Substitutions in a minibinder against ribosomal protein bS16

The binder covered a surface of the Chlamydiota small ribosomal subunit protein bS16 where strands and a helix formed a nonpolar patch, bordered by basic side chains and an acidic loop. All structures and binding effects here were model predictions, and experiments might show otherwise.

Target sequence: MALRIRLRKQGRKNSPFYRLVLVDSKERRDGKYVEALGWYNPLEEGENNFSVEGARVNHWLGHGAELSEKAEALVARASPEVIKKFREHQLAQQDKRRQKRRAAKKAKA

Starting binder, 83 residues: SIEAIERRLRRLKREMGGLEERAERLGFRDLARRLENAQGDYAMWALLEGPDADEAEWAEFERDLRRRYERIRAEFERRAAAQ

The two are predicted to dock like this:
């Protein structure tokens, strides 16, 4: 299962509405999602025009879900601590892969 | 041009940020939140709609965001004058 968190545009061209959803990227059926994680209504000018389930987003990111650029922007706005943790995790994974490649290269020499 | 509109929007975003800081210092938390949201809505629109938008759509967004800012600024000035 290849899980991805993304923004799904809904509504009409002049009345857009977005849902933050967890999808299985291998799922072929249109419109299907695993979990609803939030929403964004850009037409609301008040104090409450988005909502993000930060704990649920953090949970899925910890289980290896991918995060699209557009979804990341909304989550960063709503739950910046979740995004900070996610970016720190990504850097740590890159360092582990780099160390693994160096070790493999040295052993092959 | 879209580039000219984007330059004006970046200036507007800085104006909103400045007013947000002033609103926070004066305790106008609701106005500060509305200004923060307006800045965020600009960033989101530029990411979500901007790449596919034509010049007329960019201009309409600029007009709407500027009117939104002016309404907030007017309320800010009324409250600041009452102190």
């Amino acid at each position: 299962m290849a899980l991805r968190i993304r923004l799904r545009k809904q509504g009409r061209k002049n009345s857009p509405f977005y849902r933050l959803v967890l999808v299985d990227s291998k799922e072929r059926r249109d419109g299907k999602y695993v979990e609803a994680l939030g929403w964004y209504n850009p037409l609301e000018e008040g104090e409450n025009n988005f909502s993000v389930e930060g704990a649920r987003v953090n949970h899925w990111l910890g289980h290896g879900a991918e995060l699209s650029e557009k979804a990341e922007a909304l989550v960063a706005r709503a739950s910046p601590e979740v995004i900070k943790k996610f970016r720190e995790h990504q850097l740590a994974q890159q360092d582990k892969r780099r160390q693994k490649r160096r070790a493999a290269k040295k052993a092959k020499a | 041009s879209i580039e000219a509109i984007e330059r004006r929007l970046r200036r507007l975003k800085r104006e909103m940020g400045g007013l947000e800081e002033r609103a926070e210092r004066l305790g106008f938390r609701d106005l500060a939140r509305r200004l923060e949201n307006a800045q965020g809505d600009y960033a989101m629109w530029a990411l979500l709609e901007g790449p596919d938008a034509d010049e007329a759509e960019w201009a309409e967004f600029e007009r709407d965001l500027r009117r939104r800012y002016e309404r907030i600024r007017a309320e800010f000035e009324r409250r600041a004058a009452a102190q």

Each round altered the binder and compared it with the reference, the best design up to that point.

Round 1. N37D+L47Y replaced an asparagine hydrogen-bonded to target G46, E47 and R77, and a leucine resting on target K70. The predicted effect on binding was strongly unfavorable. The variant could not be placed reliably, and neither the added charge near an acidic loop nor the larger ring could be singled out.

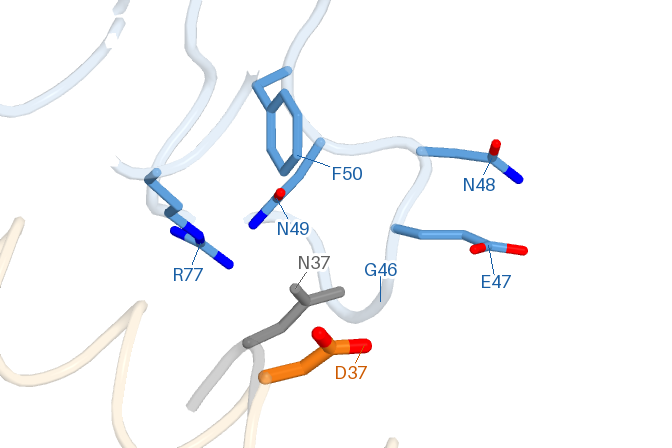
N37D near target G46, E47 and R77, with the old side chain gray, the new one orange and target residues blue. Here and below, any dashes link polar atoms that lie close in one sampled model; some don't hold up in repeat predictions, and the text doesn't count them.

Round 2. M44Q+L48I changed a methionine lying against target Y40, A73 and L74, and a leucine against target L7, Y18, Y40 and K70. With both, affinity was expected to fall sharply. No dependable complex emerged; a polar amide or an altered side-chain shape may have suited the nonpolar patch poorly.

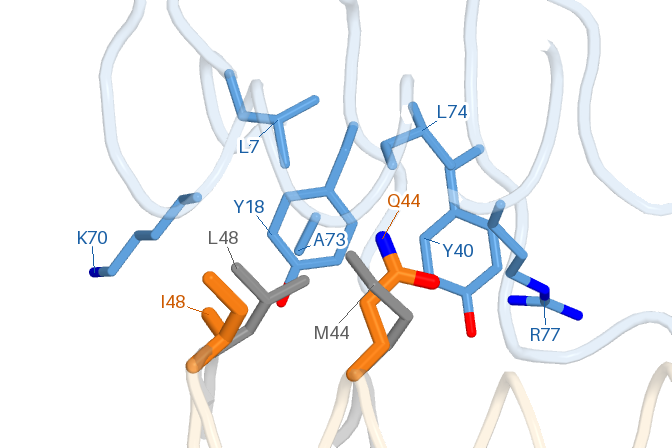
M44Q+L48I, overlaid on the reference pose, near target L7, Y18, Y40 and L74.

Round 3. N37R+R68E replaced the hydrogen-bonding asparagine and an arginine touching target E45. Introduced into the reference, the pair produced a predicted loss in binding. Binder R37 bonded to the backbone of target E44 and G46 and touched N49, but missed R77. Binder E68 made no lasting contact, and salt bridges from binder E57 to target K13 and binder R71 to target E45 disappeared. Either substitution could have been responsible.

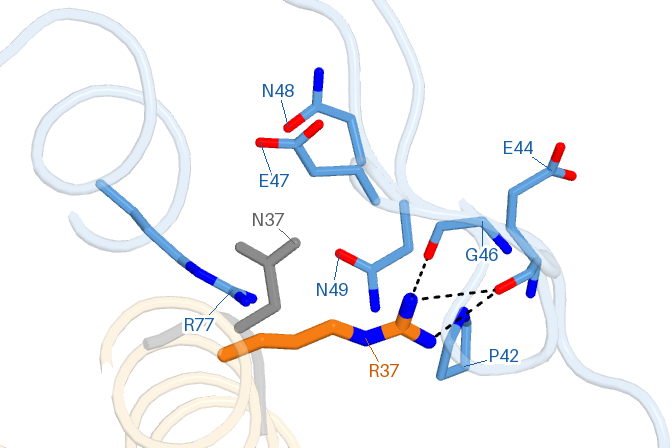
N37R near target E44, G46, N49 and R77.

Round 4. R33F+L48P replaced an arginine against target E47 and the leucine in the nonpolar patch. The prediction was strongly unfavorable, and the binder's position became uncertain. Proline may have disrupted the binder's second helix, although removing the positive charge could also have mattered.

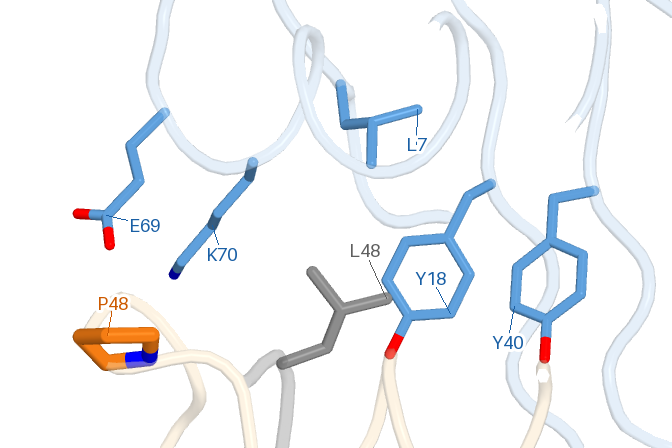
L48P, overlaid on the reference pose, near target L7, Y18, Y40 and K70.

Round 5. L47E alone replaced the leucine on target K70. Affinity was expected to drop steeply, and no reliable arrangement was found. Although glutamate can pair with lysine, the leucine probably served to cover the lysine's hydrocarbon stem.

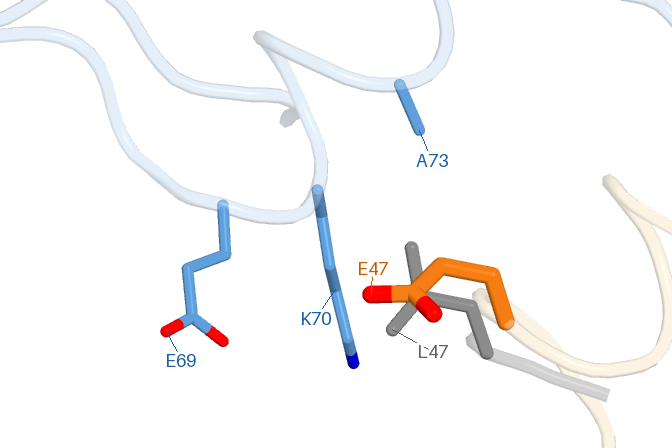
L47E near target E69, K70 and A73.

Round 6. M44Y+R68H changed the methionine on target Y40, A73 and L74 and the arginine beside target E45. Together they produced a large predicted loss, with no credible docking. Tyrosine may have crowded the patch, but its effect was not isolated.

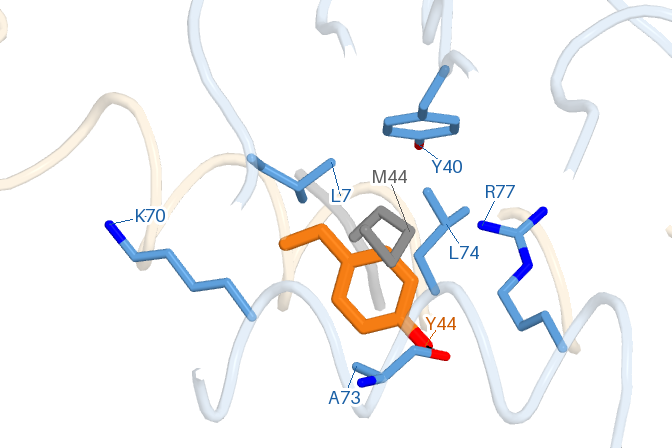
M44Y near target Y40, A73, L74 and R77.

Round 7. M44I changed only that methionine. The computed effect on binding was strongly unfavorable, again without a trustworthy complex. Since isoleucine is also nonpolar, the site apparently needed methionine's flexible, unbranched shape, consistent with the glutamine and tyrosine variants.

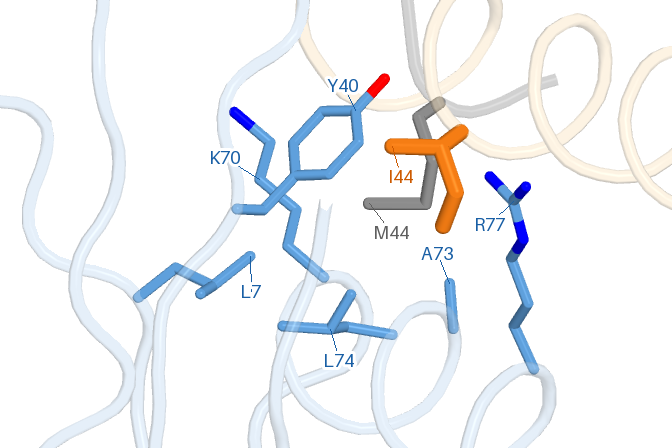
M44I near target Y40, A73 and L74.

Round 8. R71K replaced an arginine salt-bridged to target E45. With lysine, affinity was expected to hold steady. The bridge vanished, and binder N37 touched target G46 without bonding to it, suggesting that both bonds were dispensable.

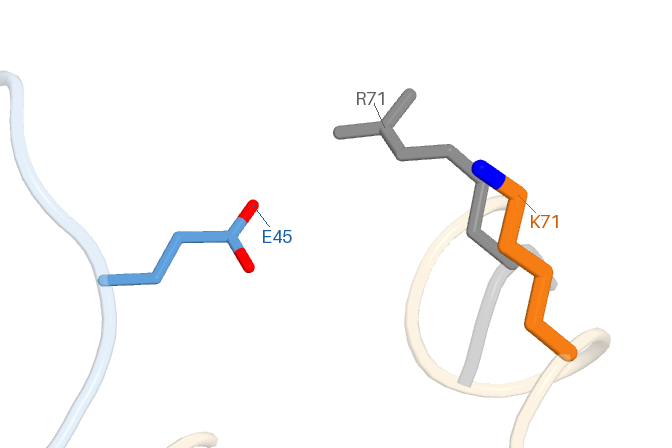
R71K near target E45.

Round 9. L48W enlarged the leucine on target L7, Y18, Y40 and K70. It produced a predicted loss in binding. Tryptophan kept the same partners and a few contacts appeared elsewhere, but binder L47 left target K70, perhaps displaced by the added bulk.

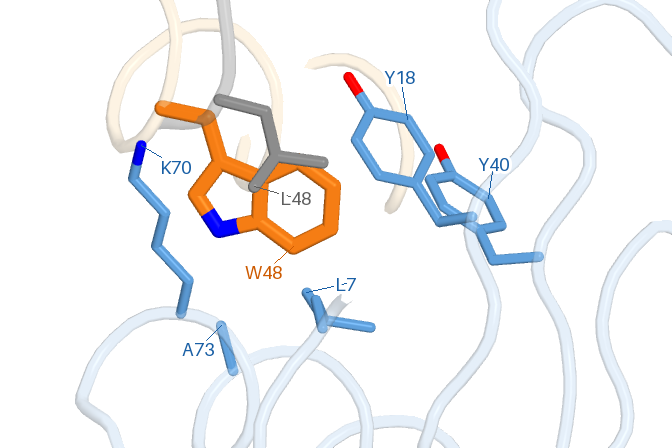
L48W near target L7, Y18, Y40 and K70.

Round 10. D64L replaced a third-helix aspartate that had no consistent target contact. The predicted effect was favorable, and the variant became the reference. The leucine grazed target L43, and binder N37 gained a hydrogen bond to target R77. A nonpolar side chain probably suited L43 and removed a negative charge near the acidic loop.

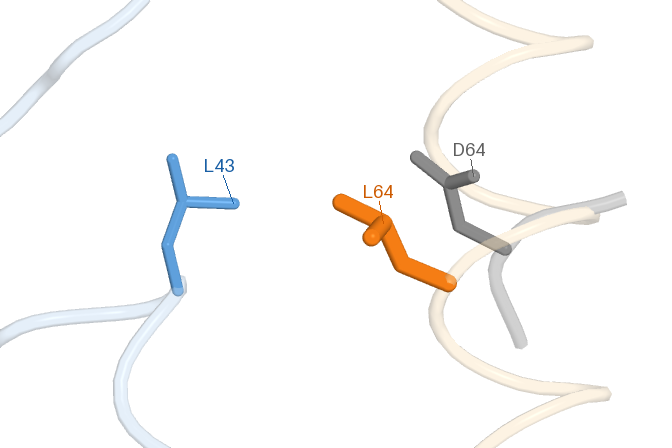
D64L near target L43.

Round 11. I72L changed a residue away from the interface. Affinity was expected to stay level. The leucine likewise made no contact, and it was not retained.

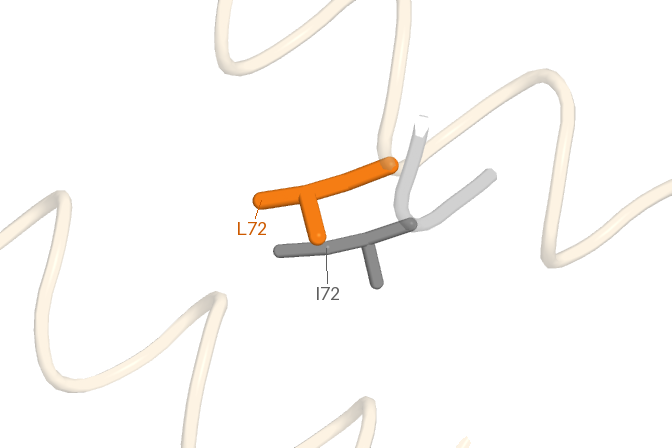
I72L, with no target residue near enough to show.

Round 12. L48I+E49M changed the leucine in the patch and a glutamate that salt-bridged target K9, hydrogen-bonded to Y18 and touched P16. The pair produced no net change in predicted binding and was not kept. Isoleucine retained the leucine's partners, while methionine lay against target K9, P16, Y18 and P42. The binder shifted, gaining some contacts and losing others. Nonpolar contact may have offset the lost bridge, and the tolerance of isoleucine pointed toward M44Q in round 2, though the backgrounds differed.

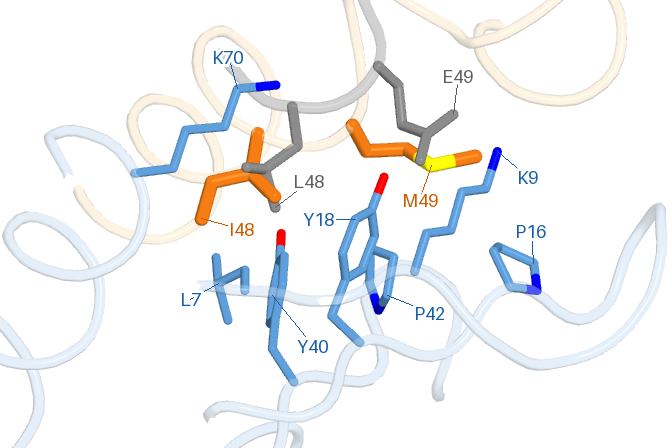
L48I+E49M near target L7, K9, P16, Y18 and Y40.

Round 13. E60Q neutralized a glutamate without a stable target partner. The prediction for binding was neutral, leaving the reference unchanged. Glutamine brushed target N14 and L43, and binder W45 reached target L43, perhaps balancing the hydrogen bonds that binder N37 lost to target G46 and R77.

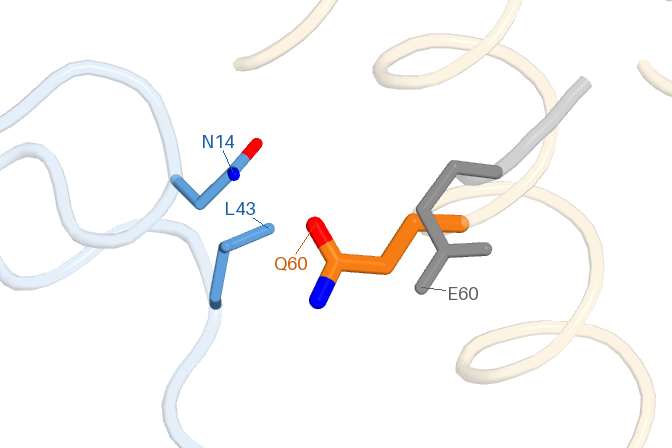
E60Q near target N14 and L43.

Round 14. Y42I replaced a second-helix tyrosine that did not engage the target. Affinity was expected to rise, and the substitution was carried forward. Isoleucine made no contact either. Binder E49 settled against target Y18 and binder F61 against target L43, while binder N37 lost hydrogen bonds to target G46 and R77. The contacts did not clearly explain the gain, which may have come from the binder's internal packing.

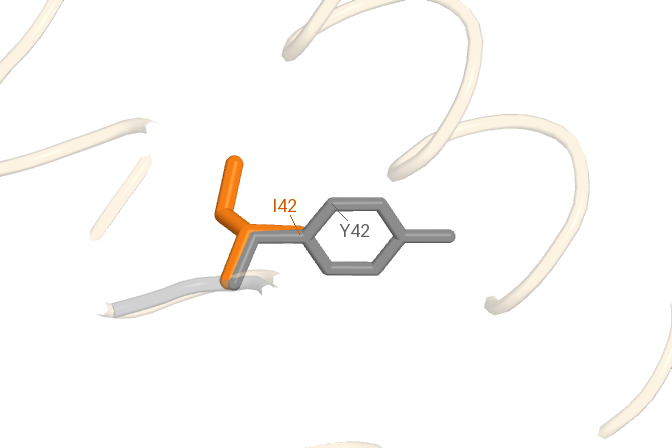
Y42I, with no target residue near enough to show.

Round 15. E60Q+R68E changed the unpartnered glutamate and the arginine touching target E45. The pair produced a predicted gain in binding and entered the reference. Binder Q60 skimmed target N14, binder N37 gained hydrogen bonds to target G46, N49 and R77, and binder F61 left target L43. Binder E68 sat near the like-charged target E45, so direct attraction did not explain the gain. E60Q had been neutral on an earlier reference, but R68E was never tested alone.

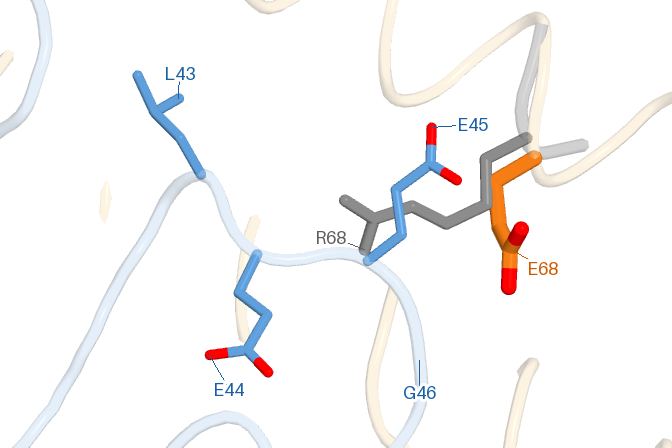
R68E near target L43, E44 and E45.

Round 16. A43E replaced an alanine that made no regular target contact. The predicted effect was neutral, and it was not adopted. Glutamate also stayed clear of the target, which probably explained the tolerance.

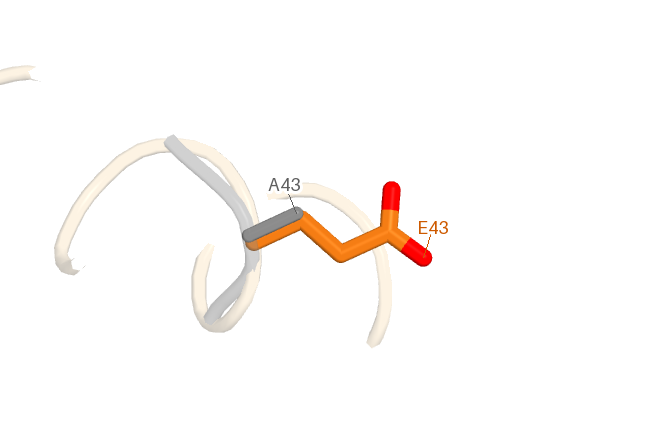
A43E, with no target residue near enough to show.

Round 17. E49S shortened the glutamate that engaged target K9, P16 and Y18. With serine, affinity was expected to fall. Only a hydrogen bond to target Y18 remained. Given the tolerance of methionine in round 12, reach and surface contact may have mattered more than charge alone.

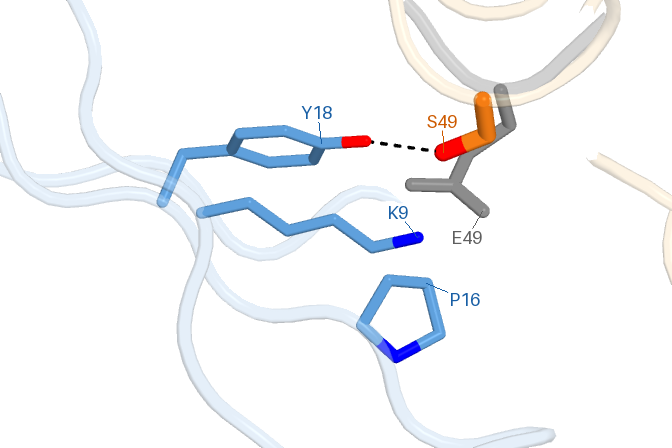
E49S near target K9, P16 and Y18.

Round 18. D41S+L64R replaced an aspartate that hydrogen-bonded to target Y40 and N49 and salt-bridged R77, and a leucine now touching target L43 and E45. The pair produced a predicted loss in binding. Serine kept only target N49, arginine kept only target L43, and binder R67 lost a bridge to target E45. The reduced polar network was a plausible cause, but the substitutions were not separated.

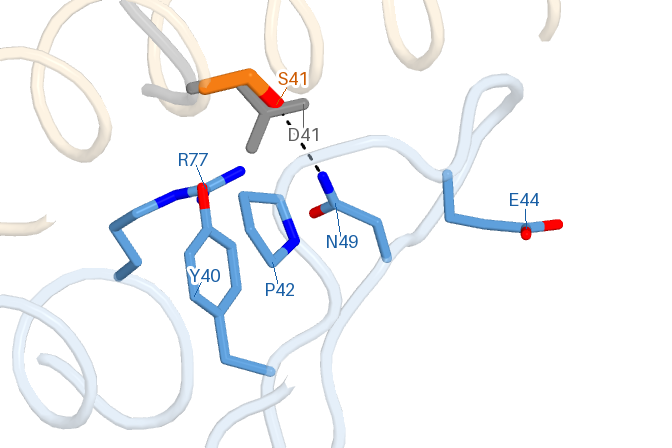
D41S near target Y40, N49 and R77.

Round 19. R33D reversed the charge of an arginine now salt-bridged to target E47. The prediction was strongly unfavorable, with no reliable binding position. Aspartate probably turned an attraction to the acidic loop into repulsion.

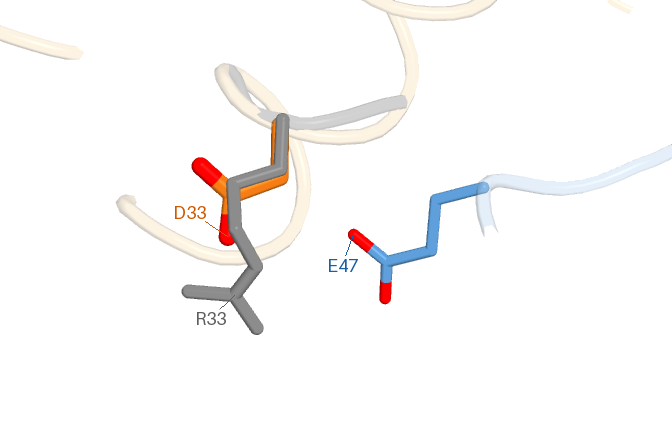
R33D, overlaid on the reference pose, near target E47.

The best design was the round 15 reference, carrying Y42I+E60Q+D64L+R68E. It had a confidently modelled interface and was predicted to bind far better than the starting binder.

Final sequence: SIEAIERRLRRLKREMGGLEERAERLGFRDLARRLENAQGDIAMWALLEGPDADEAEWAQFERLLRREYERIRAEFERRAAAQ

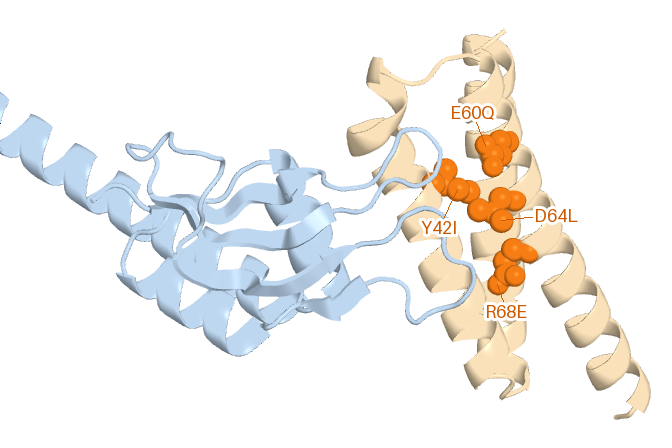
The final complex, with the target pale blue, the binder pale orange and side chains differing from the start as orange spheres.

The predictions favored a binder whose second helix covered target L7, Y18, Y40, K70, A73 and L74 with well-fitted nonpolar side chains: methionine at binder position 44, leucine at 47, and leucine or possibly isoleucine at 48. Around these, they favored arginine at binder 33 for target E47 and a long side chain at 49 for target K9, P16 and Y18. Asparagine at 37 and aspartate at 41 linked to target N49 and R77, although each was changed only alongside another residue. Leucine at binder 64 suited target L43, and the better designs also held isoleucine at 42 and the Q60 and E68 pair, for less certain reasons. The predictions argued against acids at binder 33 or 47, branching at 44, tryptophan and probably proline at 48, and a short side chain at 49.